The target is Bromodomain-containing factor 1 from Saccharomycetales, possibly a single domain of it: AMGAPKPPQEPDMNNLPENPIPQHQAKFVLNTIKAVKRNREAVPFLHPVDTVKLNVPFYYNYIPRPMDLSTIERKINLKAYEDVSQVVDDFNLMVKNCKKFNGEAAGISKMATNIQAQFEKLMVKVPPKELPAGTNVA

The starting design is a minibinder of 66 residues: SKEEFLDALEKGSPFELAQLFRAKGLSDEFNAFVRGESEDELLEALSKLGVSREEARAFKDRVLNR

The predicted pose of the binder on its target:
């Protein structure tokens, strides 16, 4: 037995949802993720953790489901989400993974908290899945 | 110091533990331990560093029951 292997890249292209989030929500969350990626404090989270470069071969023994902003963006673009709550869950997982591996008090964990706060603030305005009938004056 | 070592052993994050053991020249032993490949080499090293059997057992449980 070897240590825990690197899990497969997400999304699983053989298991995409039949009813993905509607286009208006997908555009909103994609723009939100892009806004977060422009934050200087998002830099450690732009790409998957490189366990070889960081010399942490045991990373997946602690973090069975890695997550990062590029993966979230890819899942949005490939229609892998069926509810915006799943985007929120993946963002929160990314932050949780960082804190678990590095510790709550670490500088990178503060950065994770800061971009999570940004994400949460932006997501206040996410449109509902169904737009109300008859509310459009034009 | 030994107090700092024992505190880090008890409370350290996975990354902090990696750095702790790197400073002691025990990276290979720690990597093998966390990956489930071998525990005897790291546990023997901890004994030589003055870690009690109870402290080592608590460390093992914390690292492997994550």
């Amino acid at each position: 037995a070897m240590g825990a292997p690197k899990p497969p890249q997400e999304p699983d292209m053989n298991n995409l949802p039949e009813n993905p989030i509607p286009q208006h929500q997908a555009k909103f969350v994609l723009n939100t993720i892009k806004a977060v990626k422009r934050n200087r404090e998002a830099v450690p989270f732009l790409h998957p953790v490189d366990t070889v470069k960081l010399n942490v071969p045991f990373y997946y023994n602690y973090i069975p489901r890695p997550m990062d902003l590029s993966t979230i963006e890819r899942k949005i673009n490939l229609k892998a989400y069926e509810d915006v709550s799943q985007v929120v869950d993946d963002f929160n997982l990314m932050v949780k993974n960082c804190k678990k591996f590095n510790g709550e008090a670490a500088g990178i964990s503060k950065m994770a908290t800061n971009i999570q706060a940004q994400f949460e603030k932006l997501m206040v305005k996410v449109p509902p899945k169904e737009l109300p009938a008859g509310t459009n004056v034009a | 110091s030994k107090e700092e070592f024992l505190d880090a052993l008890e409370k350290g994050s996975p990354f902090e533990l990696a750095q702790l053991f790197r400073a002691k020249g025990l990276s290979d032993e720690f990597n093998a331990f966390v990956r489930g490949e071998s525990e005897d080499e790291l546990l023997e090293a901890l004994s030589k560093l003055g870690v009690s059997r109870e402290e080592a057992r608590a460390f093992k449980d914390r690292v492997l029951n994550r």

The site centres on the target's aromatic residues Phe58, Tyr62 and Phe101. The binder's Ala18, Phe30, Asn31, Val34 and Arg35 surround Phe58, while its Pro14 and Phe15 lie against Phe101. On the flanks, the binder's Ser13 and Arg66 hydrogen-bond to the target backbone at Asn102 and Asn61, respectively. All structures and binding outcomes here are predictions from modelled interfaces, not measurements. Each mutant alters the binder and is compared with the incumbent, the best design up to that point.

R35Y/E37L replaces Arg35, which contacts the target's Gly3 and Phe58 and hydrogen-bonds to the Pro57 backbone, and Glu37, which grazes the target's N-terminus. The predicted effect is strongly negative. The mutant has no reliable placement, and either change could be responsible.

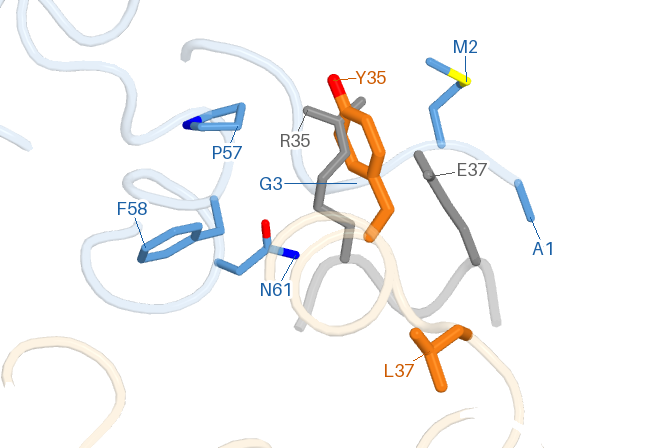
R35Y/E37L is overlaid on the earlier pose near target Gly3, Pro57 and Phe58, with old side chains gray, new ones orange and target residues blue. Here and below, any dashes link polar atoms that lie close in one sampled model; the discussion ignores those that don't recur across predictions.

R35M changes the same arginine alone. The modelled interaction gets much stronger, and this mutant becomes the incumbent. Met35 rests on the target's Gly3, Pro57 and Phe58 and forms a backbone-to-backbone hydrogen bond with Gly3. Methionine keeps arginine's flexible reach without its charge, which probably suits this nonpolar patch.

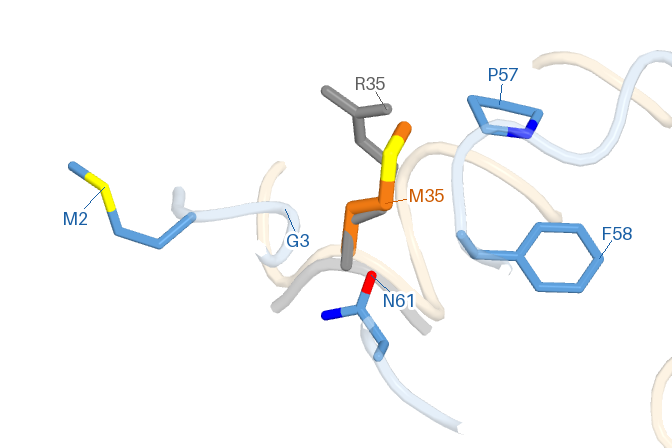
R35M is shown with target Gly3, Pro57 and Phe58.

N31T alters an asparagine in helix 3 that lies against the target's Pro57 and Phe58. It is expected to hurt badly, and no dependable binding geometry emerges. Threonine branches close to the backbone, which may fit poorly in both the helix and the interface.

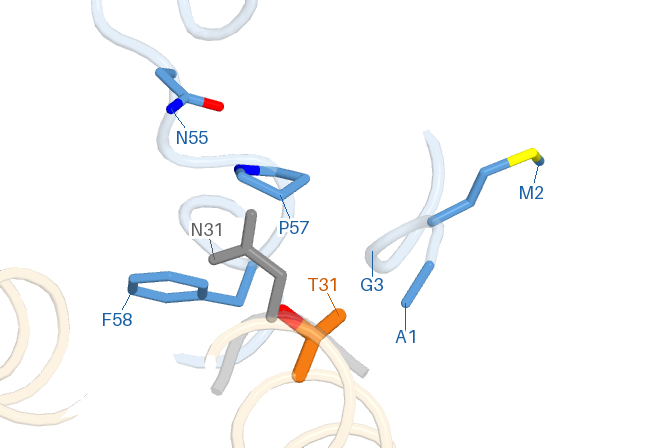
N31T is shown with target Asn55, Pro57 and Phe58.

M35F/R66L exchanges the new methionine together with Arg66, which touches the target's Asn61 and Tyr62 and hydrogen-bonds to Asn61 and Lys100. Predicted binding falls sharply, leaving the pose uncertain. A rigid ring at 35 or the lost polar side chain at 66 could each contribute.

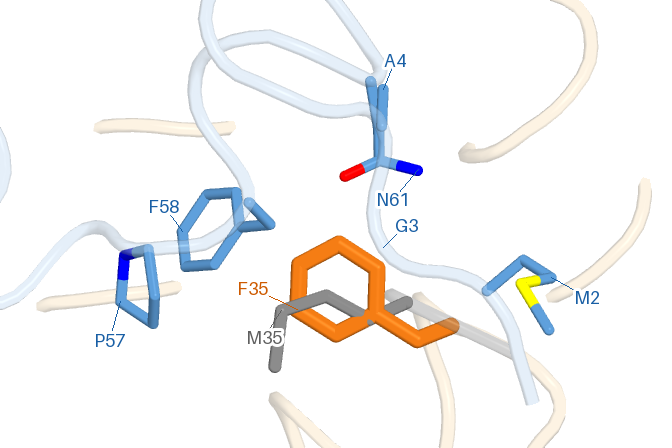
M35F is overlaid on the earlier pose beside target Gly3, Pro57 and Phe58.

E37I replaces the loop glutamate that brushes the target's Ala1, Met2 and Gly3. The modelled interaction becomes much weaker. Ile37 only grazes Ala1, and such slight contacts do not explain so large a loss.

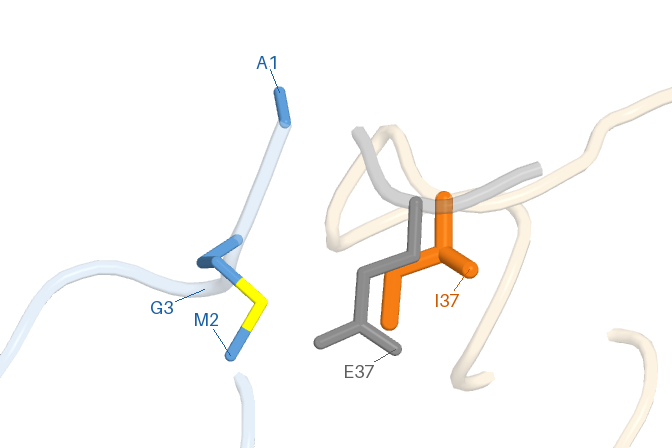
E37I is shown with target Ala1, Met2 and Gly3.

R66Y puts a ring in place of the terminal arginine that reaches the target's Asn61, Tyr62 and Lys100. The predicted effect is negative. Tyr66 contacts Tyr62 and Lys100 and hydrogen-bonds to the Lys100 backbone, while the binder's Ser13 and Val63 gain hydrogen bonds to Phe101 and Tyr62. These apparently fail to repay the lost hold on Asn61.

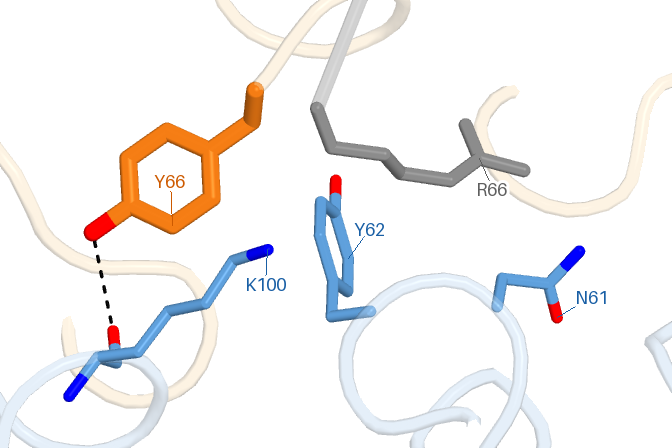
R66Y is shown with target Asn61, Tyr62 and Lys100.

M35P substitutes the methionine that covers the target's Gly3, Pro57 and Phe58. The predicted effect is severely negative, with no trustworthy pose. Proline lacks both methionine's reach and a backbone NH, and probably distorts the end of helix 3.

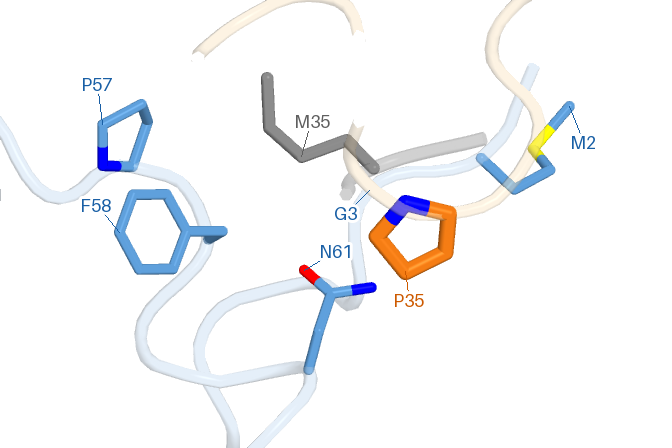
M35P is overlaid on the earlier pose beside target Gly3, Pro57 and Phe58.

G36F adds a large side chain where glycine just meets the target's Ala1 and Met2. This is expected to hurt greatly, and the binder finds no clear position. Glycines that follow a helix often take backbone angles unfavorable to other residues, so the cost may lie in the binder's own shape.

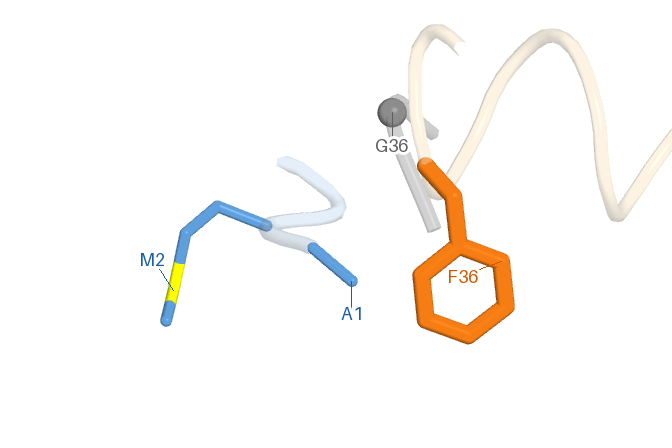
G36F is overlaid on the earlier pose beside target Ala1 and Met2.

F15V/E16K changes Phe15, which meets the target's Phe101 through packing and a backbone hydrogen bond, and Glu16, which skims Asn102. The modelled interaction weakens drastically and its geometry is unresolved. Losing the aromatic contact is a plausible cause, but so is the charge reversal.

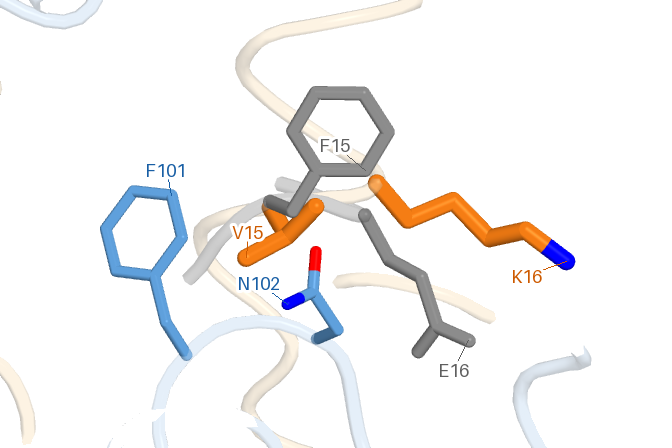
F15V/E16K is overlaid on the earlier pose beside target Phe101 and Asn102.

E16R reverses that charge alone, at a position with little contact beyond a brush with the target's Asn102. The predicted effect is strongly negative, again without a credible pose. The contacts offer no explanation, although a glutamate in the first turn of a helix often stabilizes it.

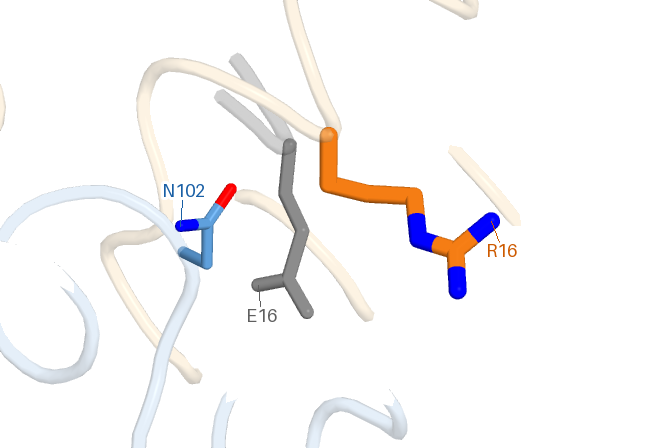
E16R is shown with target Asn102.

A18H/V34A enlarges Ala18, which touches the target's Phe58, and trims Val34, which touches Phe58 and Tyr62. The pair is expected to help, and both mutations pass into the incumbent. His18 reaches the target's Asn55 and Val56 as well as Phe58, while Ala34 keeps only Phe58. The binder's Asn31 now hydrogen-bonds to Asn55, and Met35 keeps its packing without the hydrogen bond to Gly3. Wider coverage of the loop around Phe58 may explain the gain, though neither mutation is tested alone.

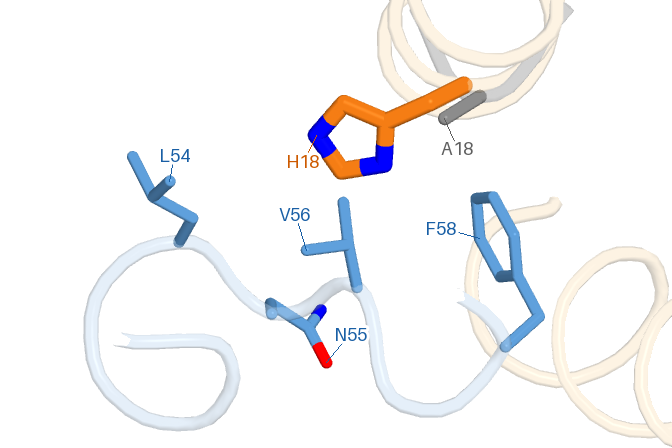
A18H is shown with target Leu54, Asn55, Val56 and Phe58.

M35I/E37M replaces Met35, seated on the target's Gly3, Pro57 and Phe58, and the peripheral Glu37. The modelled interaction gets far weaker, and no convincing complex forms. Isoleucine's branching may suit position 35 poorly, but the loss of the glutamate could also account for it.

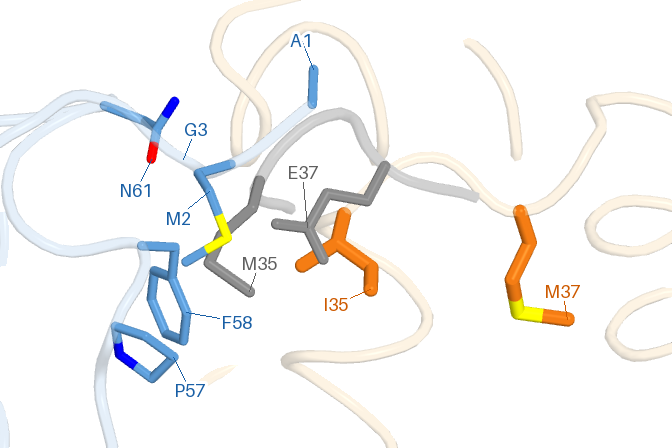
M35I/E37M is overlaid on the earlier pose beside target Met2, Gly3, Pro57 and Phe58.

P14M/E37S alters Pro14, which sits against the target's Tyr62 and Phe101, along with Glu37 by the target's N-terminus. A large negative effect is predicted, and the placement is unreliable. Proline's compact ring may both fit the aromatics and start helix 2, though its role is not isolated here.

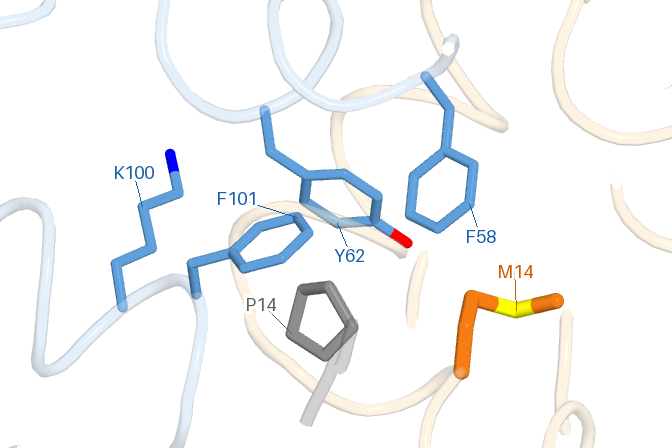
P14M is overlaid on the earlier pose beside target Tyr62 and Phe101.

N31E lengthens and charges the residue that hydrogen-bonds to the target's Asn55 and lies on Pro57 and Phe58. It is expected to hurt considerably. Glu31 retains only Phe58. The binder's Arg22 gains hydrogen bonds to Asn55, but His18 loses Asn55 and Val56, and Phe30 loses Phe58. The substitution seems to unsettle the fit along this whole loop.

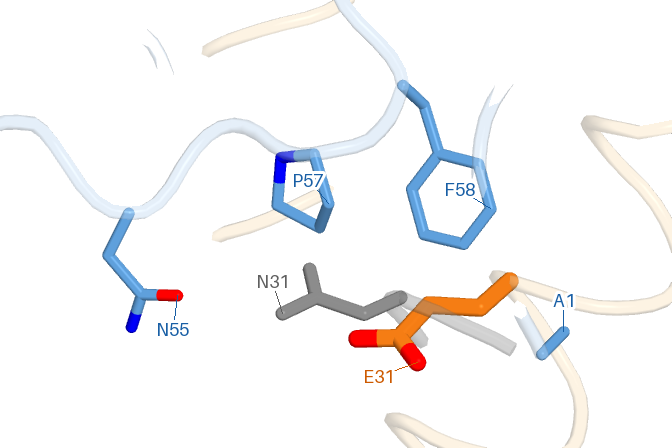
N31E is shown with target Asn55, Pro57 and Phe58.

E16Y/E37M removes both of the glutamates that skirt the target, at Asn102 and at its N-terminus. Predicted binding drops steeply, with no settled pose. The contacts do not say why, but the result agrees with the earlier losses at each position.

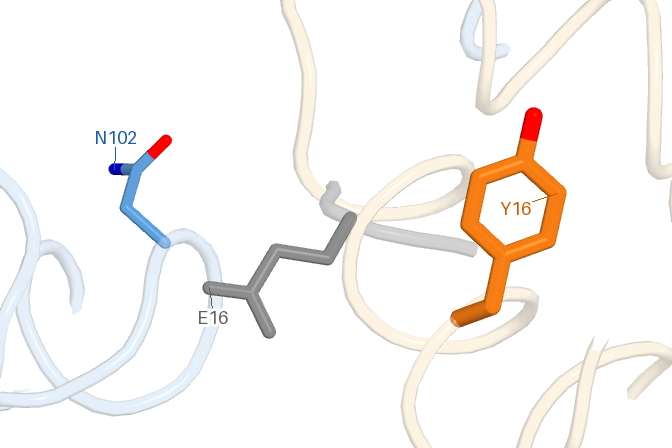
E16Y is overlaid on the earlier pose beside target Asn102.

F30Y/E37Q adds a hydroxyl to Phe30, a partner of the target's Phe58, and neutralizes Glu37, which hardly contacts the target. The modelled interaction gets weaker. Tyr30 still meets Phe58 and Gln37 now rests on Met2, so the contacts leave the loss unexplained.

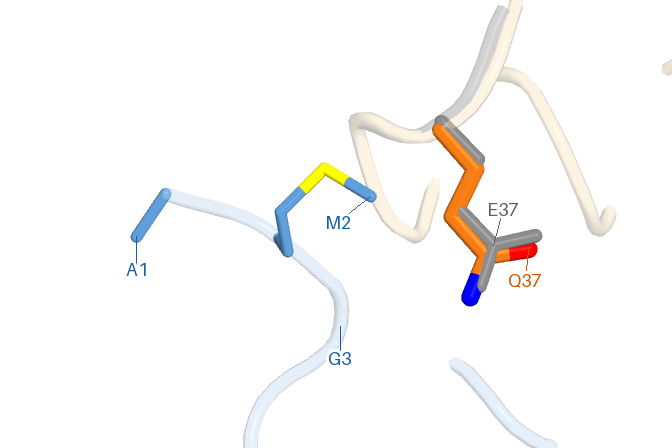
E37Q is shown with target Ala1, Met2 and Gly3.

N31I puts a hydrophobic residue where asparagine engages the target's Asn55, Pro57 and Phe58. The predicted effect is heavily negative, and the binding mode is undefined. Taken with threonine and glutamate, this suggests that the position needs asparagine's particular size and neutral amide.

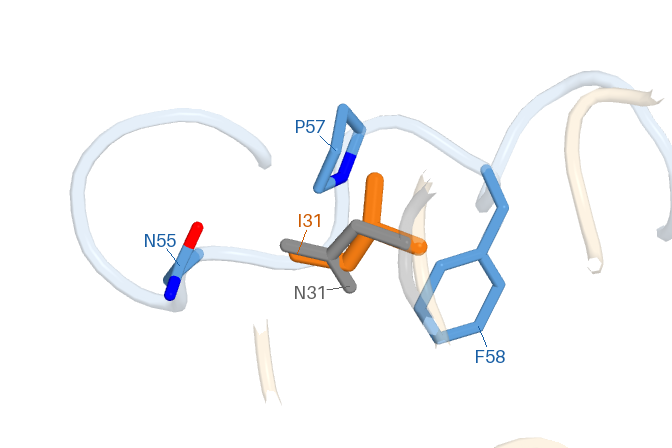
N31I is overlaid on the earlier pose beside target Asn55, Pro57 and Phe58.

P14E/F30A replaces Pro14, against the target's Tyr62 and Phe101, and Phe30, against Phe58. It is expected to hurt severely, and no reliable pose results. Both mutations remove rings that face the target's aromatics, and their costs cannot be separated.

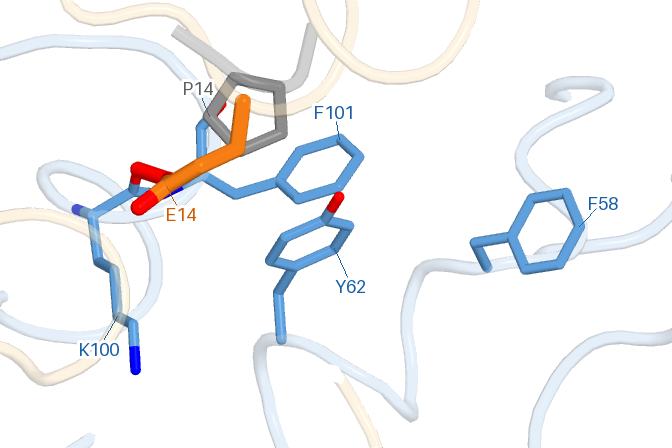
P14E is shown with target Phe58, Tyr62 and Phe101.

The best design overall carries A18H/V34A/R35M, has a confidently modelled interface and is predicted to bind much more strongly than the start: SKEEFLDALEKGSPFELHQLFRAKGLSDEFNAFAMGESEDELLEALSKLGVSREEARAFKDRVLNR

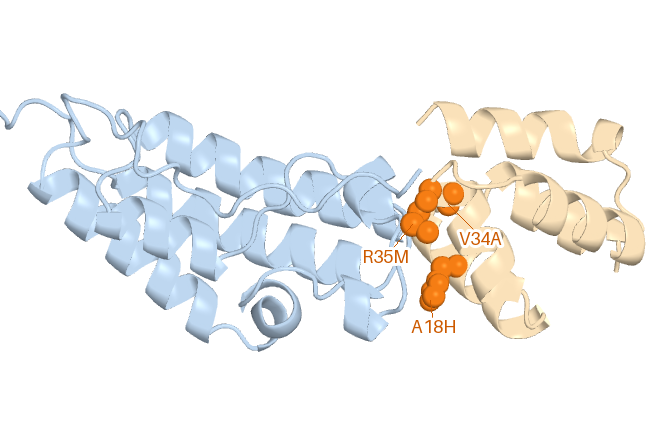
The final complex shows the target in pale blue and the binder in pale orange, with side chains that differ from the start as orange spheres.

The predictions favor a binder that closely surrounds the target's Phe58 and its loop. That means a flexible, unbranched, nonpolar methionine at 35, a small neutral amide at 31 for the target's Asn55, and histidine at 18 paired with alanine at 34. The binder's Phe30 beside Phe58, Pro14 and Phe15 beside Phe101, and Ser13 beside Asn102 complete the main surface, although none is tested singly. At 66, arginine reaching the target's Asn61 is preferred to tyrosine.

The predictions disfavor proline at 35 and branched or acidic replacements at 31. Aromatic and branched residues at 35 also fare poorly, though only in combination with other mutations. The binder's Glu16, Gly36 and Glu37 are best left in place: they hardly touch the target, yet every mutant that changes one is predicted to bind more weakly.